# Side-chain replacements in an antibody Fv against a DUF2187 domain-containing protein

The target is a DUF2187 domain-containing protein: MLNIEVGKSYICKPIGVTNEVVGYIEHTYTNTAVVLVESYEQCDHFVIDEKQFRVLVKLTDIYAPVEMVS

The starting Fv, with heavy (HC) and light (LC) chains each numbered sequentially: VH: QVQLVQSGAEVKKPGSSVKVSCKASGGTFSDYYYSWVRQAPGQGLEYLGYINPQIGLTRYNQKFKGRVTITADKSTSTAYMELSSLRSEDTAVYYCARSYIGIKDFEGLDYWGQGTMVTVSS VL: DVVMTQSPLSLPVTLGQPASISCRSSQSVYHKYLGNLFYWFQQRPGQSPRRLIYKGSNRASGVPDRFSGSGSGTDFTLKISRVEAEDVGVYYCMQSLQLPHTFGQGTKLEIK

Predicted structure:
Amino acid sequence: MLNIEVGKSYICKPIGVTNEVVGYIEHTYTNTAVVLVESYEQCDHFVIDEKQFRVLVKLTDIYAPVEMVS
Amino acid sequence: QVQLVQSGAEVKKPGSSVKVSCKASGGTFSDYYYSWVRQAPGQGLEYLGYINPQIGLTRYNQKFKGRVTITADKSTSTAYMELSSLRSEDTAVYYCARSYIGIKDFEGLDYWGQGTMVTVSS
Amino acid sequence: DVVMTQSPLSLPVTLGQPASISCRSSQSVYHKYLGNLFYWFQQRPGQSPRRLIYKGSNRASGVPDRFSGSGSGTDFTLKISRVEAEDVGVYYCMQSLQLPHTFGQGTKLEIK
Repeated sequence: MLNIEVGKSYICKPIGVTNEVVGYIEHTYTNTAVVLVESYEQCDHFVIDEKQFRVLVKLTDIYAPVEMVS
Repeated sequence: QVQLVQSGAEVKKPGSSVKVSCKASGGTFSDYYYSWVRQAPGQGLEYLGYINPQIGLTRYNQKFKGRVTITADKSTSTAYMELSSLRSEDTAVYYCARSYIGIKDFEGLDYWGQGTMVTVSS
Repeated sequence: DVVMTQSPLSLPVTLGQPASISCRSSQSVYHKYLGNLFYWFQQRPGQSPRRLIYKGSNRASGVPDRFSGSGSGTDFTLKISRVEAEDVGVYYCMQSLQLPHTFGQGTKLEIK
């Protein structure tokens, strides 16, 4: 079971975005998290830019940590 | 045509600070992370940290925590690295390098600046 | 920190002959979703490093096909099928799985 931690980065599949992203968890709710997008596929740029780089992700769509933390 | 052009060589006294610039030309500045890597004379490569200019996110090598500051100015397409409380062992060539913000090569340092020699001596 | 250990550290080679450089990491650099977060760089005398291989085995744009990377997890190899004079320099491996990203000590390739 993956423990999702605020302030850590994960690879995840956001709601309304075609491809996976890497981003860090800003806040969690019961079933979702707000993720600040760090890395993404260029074809998703317009959608992510419209969302001001903050995307909503179901907790079940957060797949693995990405160890980019100091 | 993408280029990373760094500021000129610096000679510094121990205890002072240095700020090195890295101007990107060609392409879109905010499509890349900007990393800093140093190389002491005759030695290997040491990673310092990076900035994602699009969101302002920085991450640092803990070895340099408190002494290194990485910033970016989107209006001039320039990344900066400042190293404070300089010691003789900070004498090195400092490189900026970029990584495309995409996942495919993930922080892969695909293009490097020419390097900036920083010499710390009394 | 992940320790990256290269061998050999010095590699004299006859022009036209193959060369092989190995790099071992102190722990796996494989990410389930991102793959092998492992890279090879070349630094010619007096120049900045240049990326040769990303994610273990993918040749960077503009890199001649005589360069190839292989390996997975903890053990990686850079091969040059036929060494040319322009290949002189120091070769570094790097991992990006953990911060700080870390490099091997370098392998100096020289022509005999």

Every structure described here, and every gain, loss or lack of effect, is computed rather than measured.

## Round 1: HC K104N and HC E107V

Both replacements lie in CDR-H3, where HC K104 grazes target E41 and HC E107 has no lasting contact. The predicted outcome for engagement of the target is no change.

HC N104 still only grazes E41 and HC V107 finds no partner, although HC I103 now meets E41. Neither charge appears important here, and the starting design is kept.

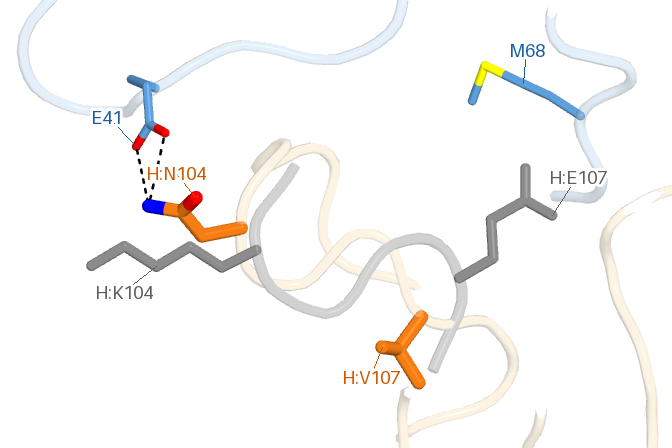
HC K104N and HC E107V are shown with target E41 and M68, with old side chains gray, new ones orange and target residues blue. Here and below, any dashes link polar atoms that lie close in one sampled model; the discussion ignores those that don't recur across predictions.

## Round 2: HC I55L

HC I55, in CDR-H2, rests against target L36, E38 and F53. For HC I55L, the direction of predicted binding is downward.

Leucine keeps L36 and E38 but loses F53. Elsewhere, HC F106 leaves target V22 and HC K104 gains target E41. Since both residues are hydrophobic, isoleucine's shape probably fits this patch better, and it stays.

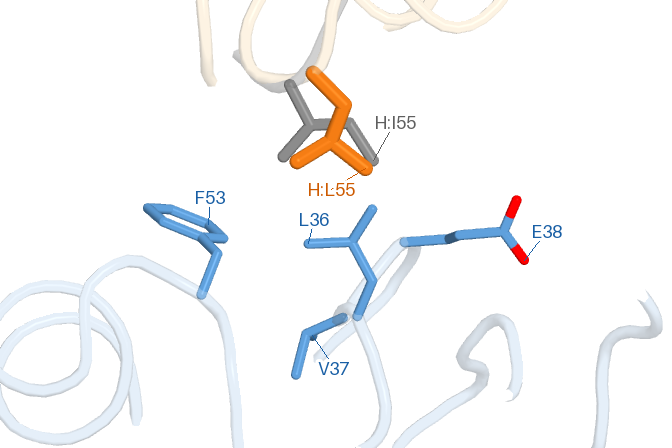
HC I55L is shown with target L36, V37, E38 and F53.

## Round 3: HC Y33F

HC Y33, in CDR-H1, hydrogen-bonds to target S39 and the backbone of E38. The HC Y33F variant's predicted affinity probably stays level with the best design so far.

Lacking the hydroxyl, phenylalanine gives up those bonds and simply lies against E38, which suggests they contribute little net benefit. The replacement is not kept.

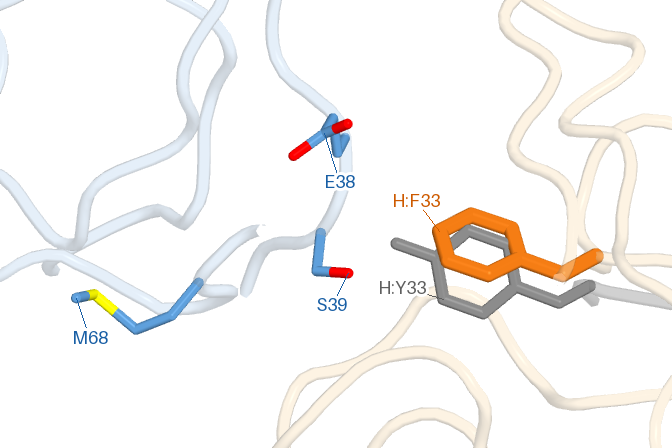
HC Y33F is shown with target E38, S39 and M68.

## Round 4: LC L99I

LC L99, in CDR-L3, contacts S70, the target's last residue. LC L99I is likely a wash for predicted binding.

The new residue hydrogen-bonds to target E67 through its backbone, an interaction that does not require isoleucine's side chain. The starting design remains in place.

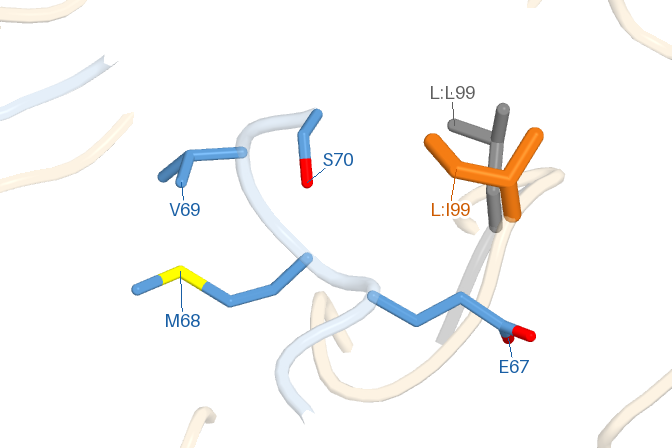
LC L99I is shown with target E67, M68, V69 and S70.

## Round 5: HC Y33N

A small amide replaces the tyrosine that bonds to target S39 and the E38 backbone. The computed outcome for engagement of the target is an improvement.

HC N33 has no stable contact of its own. However, HC R59 gains a hydrogen bond to the target G7 backbone, LC Q27 bonds to target S70 and LC H31 meets target M68, while LC L34 leaves target V66. Since phenylalanine is neutral here, removing the ring may let other residues settle more favorably. HC Y33N is carried forward.

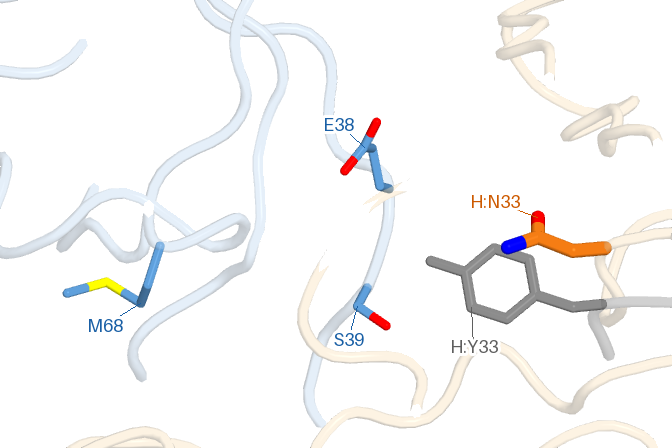
HC Y33N is shown with target E38, S39 and M68.

## Round 6: HC G102S

HC G102, in CDR-H3, brushes target S39 and Y40. With HC G102S, modelled binding moves in neither direction.

Serine hydrogen-bonds to target E41 and the pose shifts. Among other changes, the HC I103 backbone bonds to E41, but that residue loses Y40 and LC Q27 loses target S70. Gains and losses plausibly cancel, and glycine stays.

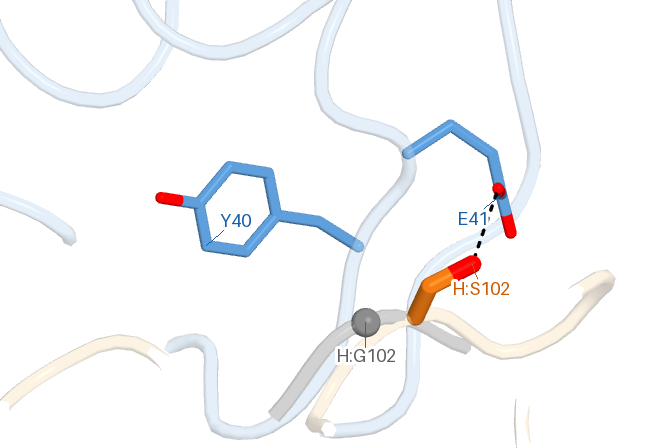
HC G102S is shown with target Y40 and E41.

## Round 7: LC L99N and LC H101P

In CDR-L3, LC L99 now bonds to target E67 through its backbone, while LC H101 has no persistent partner. This variant's predicted affinity probably rises above that of the best design so far.

LC N99 keeps the backbone bond, and both new residues join HC Y47 and HC Y50 around target M68. HC N33 bonds to the target V69 backbone, while LC Q27 and LC H31 lose contacts. Enclosing the hydrophobic methionine may explain the gain, though neither replacement can be credited alone. Both are carried forward.

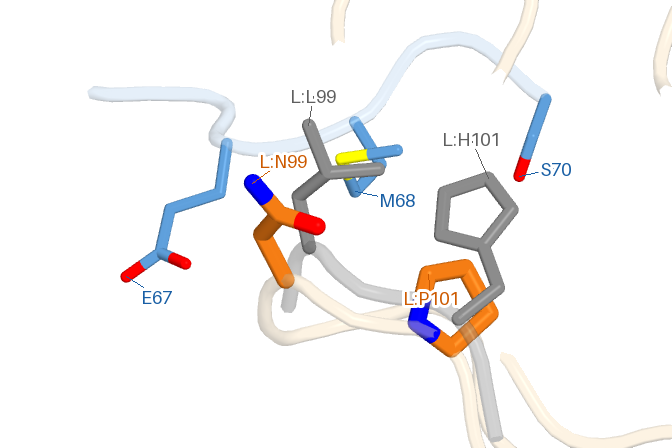
LC L99N and LC H101P are shown with target E67, M68 and S70.

## Round 8: HC R59N and HC I101N

HC R59, in CDR-H2, bonds to target S9 and the G7 backbone and touches M68. HC I101, in CDR-H3, lies against target Y40 and uses its backbone to bond to S39 and Y40. The pair is likely a large setback for predicted binding.

The variant cannot be placed reliably on the target, so its contacts are unknown. Asparagine has neither arginine's reach and charge nor isoleucine's hydrophobic surface, and either loss could be responsible. Both replacements are dropped.

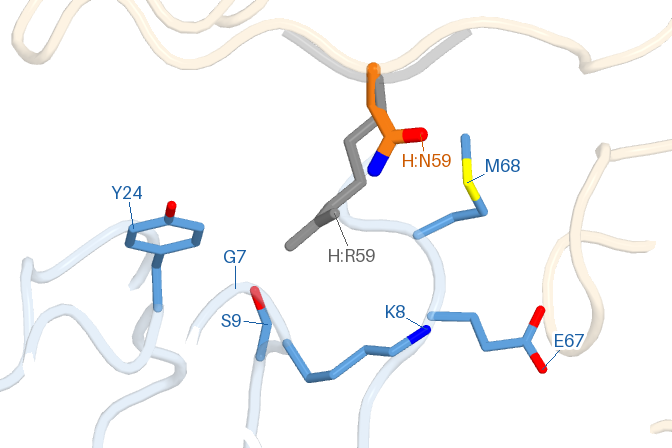
HC R59N, with the variant overlaid on the earlier design's pose, is shown with target G7, K8, S9, Y24, E67 and M68.

## Round 9: HC G102H and LC Y33R

HC G102 skims target S39 and Y40, and LC Y33, in CDR-L1, covers target I11, Y63 and A64. The expected outcome for engagement of the target is no change.

Histidine contacts target Y40 and Q42 and bonds to their backbones. Arginine keeps I11 and Y63, trading A64 for a salt bridge with target E20. The cost of stripping water from these polar groups may offset their new bonds. Neither is kept.

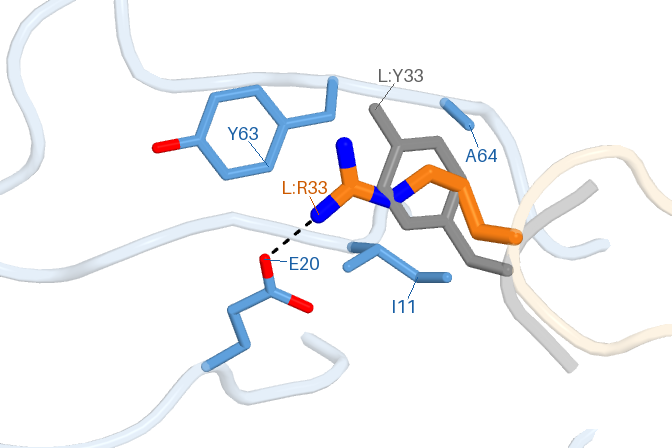
LC Y33R is shown with target I11, E20, Y63 and A64.

## Round 10: LC Y33F

This replacement removes the hydroxyl from the ring covering target I11, Y63 and A64. Predicted binding shows no movement up or down.

Phenylalanine keeps the same partners, although HC Y50 loses its packing against target V69. Together with the arginine result, this suggests that the patch accepts various large side chains. Tyrosine stays.

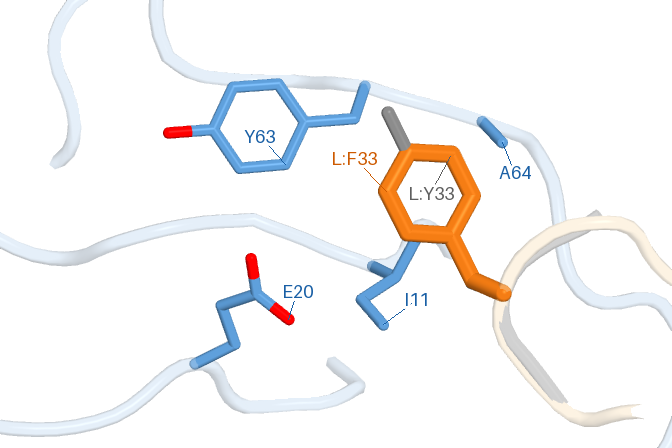
LC Y33F is shown with target I11, E20, Y63 and A64.

## Round 11: HC F106N

HC F106, in CDR-H3, sits against target S39 and V69. The HC F106N variant's modelled affinity probably matches that of the best design so far.

Asparagine only brushes target V69 and S70. HC Y50 loses V69 and HC I101 its backbone bond with target Y40, but HC I55 gains target E38 and F53, and the HC K104 backbone bonds to target E41. These shifts may balance, and the replacement is not adopted in this round.

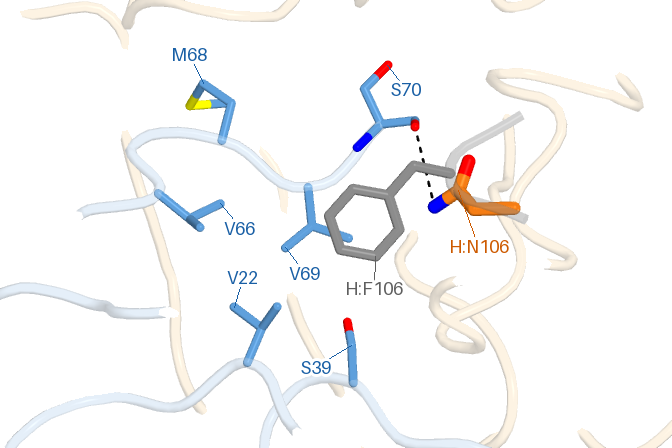
HC F106N is shown with target V22, S39, V66, M68, V69 and S70.

## Round 12: HC Y50N and HC F106N

HC Y50, in CDR-H2, contacts target M68 and V69 and bonds to the V69 backbone, while HC F106 touches target S39 and V69. Replacing both is likely an improvement in predicted binding.

HC N50 preserves the bond to V69, and HC N106 just reaches target S70. HC R59 forms a salt bridge with target E38 and HC I55 gains E38 and F53, although some hydrogen bonds elsewhere lapse. Because HC F106N alone is neutral, the gain appears to need HC Y50N, by itself or in combination. Less bulk may better accommodate the target's tail. Both are carried forward.

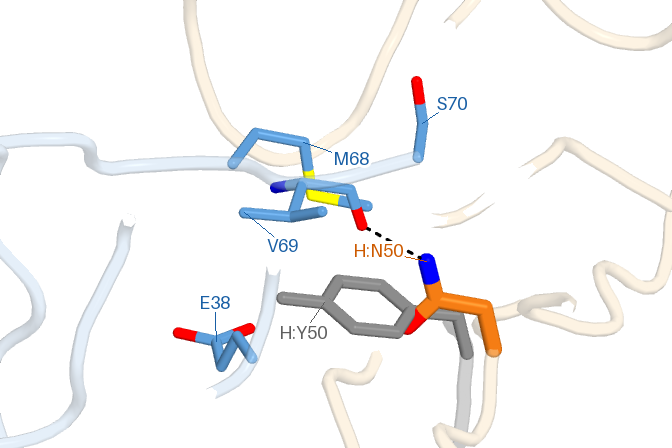
HC Y50N is shown with target E38, M68, V69 and S70.

## Round 13: HC K104F and LC N99L

HC K104 touches target E41, and LC N99 touches target E67 and M68; each bonds to its glutamate through its own backbone. The predicted outcome for engagement of the target is no change.

Phenylalanine still contacts E41 but loses the bond, while leucine reproduces asparagine's contacts. The amide at LC 99 therefore seems dispensable. Neither replacement is kept.

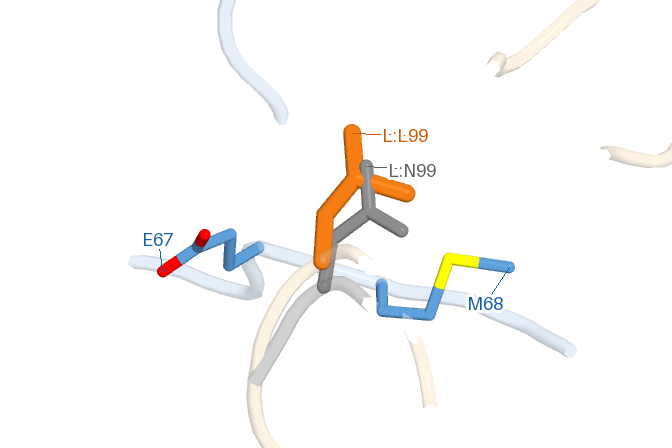
LC N99L is shown with target E67 and M68.

## Round 14: LC S96F

LC S96, in CDR-L3, makes only glancing contact with target M68 and S70. For LC S96F, the trend in computed binding is flat.

The ring lies against target M68, V69 and S70, and HC N33 and HC S99 gain hydrogen bonds to S70. These added contacts do not explain the neutral result. Serine stays.

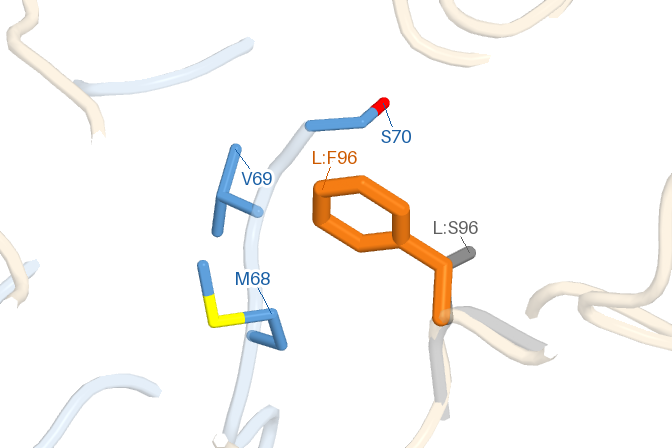
LC S96F is shown with target M68, V69 and S70.

## Round 15: HC Y100S

HC Y100, in CDR-H3, hydrogen-bonds to target Q42. The HC Y100S variant's predicted affinity probably stays level with the best design so far.

The shorter serine makes no lasting contact. Water may satisfy Q42 about as well as the tyrosine does. The replacement is not kept.

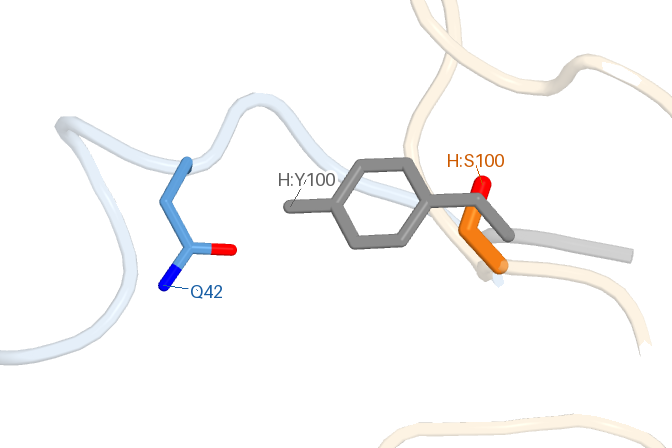
HC Y100S is shown with target Q42.

## Round 16: HC N50D and HC I101V

HC N50 bonds to the target V69 backbone, and HC I101 rests on target Y40 while its backbone bonds to S39 and Y40. The pair is likely a major setback for modelled binding.

Aspartate loses the V69 bond and merely grazes target M68 and S70. Valine keeps the backbone bonds but no longer rests on Y40. Aspartate's charged side chain cannot donate a hydrogen bond and valine is a carbon shorter, so either could account for the loss. Both are dropped.

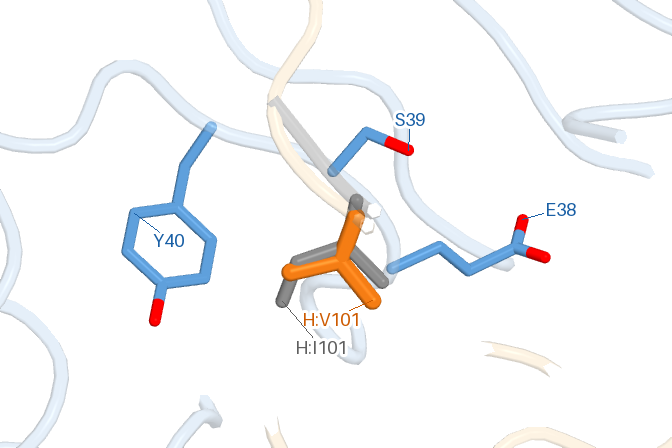
HC I101V is shown with target E38, S39 and Y40.

## Round 17: LC S96H and LC L97V

In CDR-L3, LC S96 lightly touches target M68 and S70, and LC L97 skims target E67 and M68. The predicted outcome for engagement of the target is a large loss.

Histidine presses against M68, and valine only brushes E67. HC Y47 loses M68, while HC R59 and HC S99 lose their bonds to the target backbone at E67 and S70, respectively. The tail may be displaced, but phenylalanine is tolerated at LC 96, so histidine's polarity or the neighboring valine is a likelier cause than bulk alone. Neither is kept.

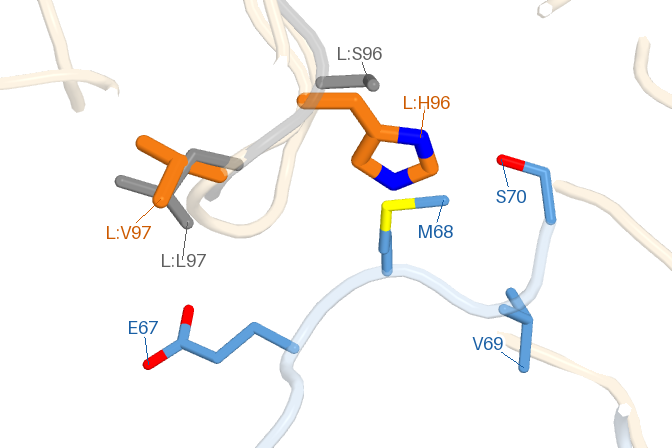
LC S96H and LC L97V are shown with target E67, M68, V69 and S70.

## The design with HC Y33N, HC Y50N, HC F106N, LC L99N and LC H101P

The best design overall comes from round 12. Its interface is confidently modelled, and it is predicted to bind far better than the start.

Its sequence: VH: QVQLVQSGAEVKKPGSSVKVSCKASGGTFSDYNYSWVRQAPGQGLEYLGNINPQIGLTRYNQKFKGRVTITADKSTSTAYMELSSLRSEDTAVYYCARSYIGIKDNEGLDYWGQGTMVTVSS VL: DVVMTQSPLSLPVTLGQPASISCRSSQSVYHKYLGNLFYWFQQRPGQSPRRLIYKGSNRASGVPDRFSGSGSGTDFTLKISRVEAEDVGVYYCMQSLQNPPTFGQGTKLEIK

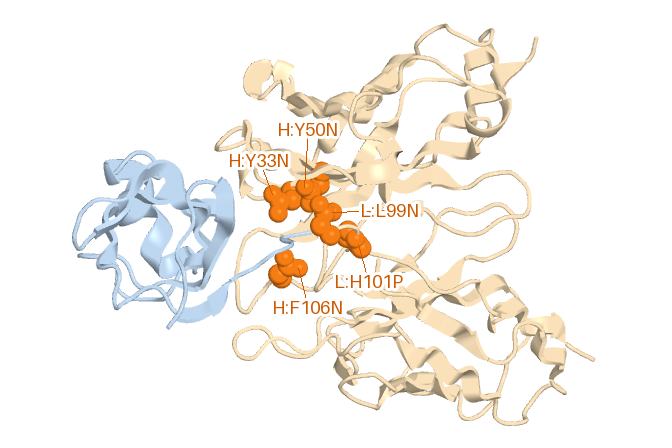
The whole final complex is shown with the target pale blue, the binder pale orange and side chains that differ from the start as orange spheres.

The predictions favor a binder that cradles the target's tail, E67 to S70. HC Y47, HC R59, LC N99 and LC P101 surround M68, and a neutral amide at HC 50 bonds to the V69 backbone. Asparagine is preferred to an aromatic ring at HC 33, and at HC 50 and HC 106 taken together.

They also favor isoleucine at HC 55 against target F53 and, on evidence from paired replacements only, a long cation at HC 59 near target S9 and E38 and isoleucine at HC 101 against target Y40. HC 100, 102, 104 and 107 and LC 33 and 99 appear tolerant, and extra contacts alone need not help. The predictions argue against HC I55L and, more strongly, against HC R59N with HC I101N, HC N50D with HC I101V, and LC S96H with LC L97V.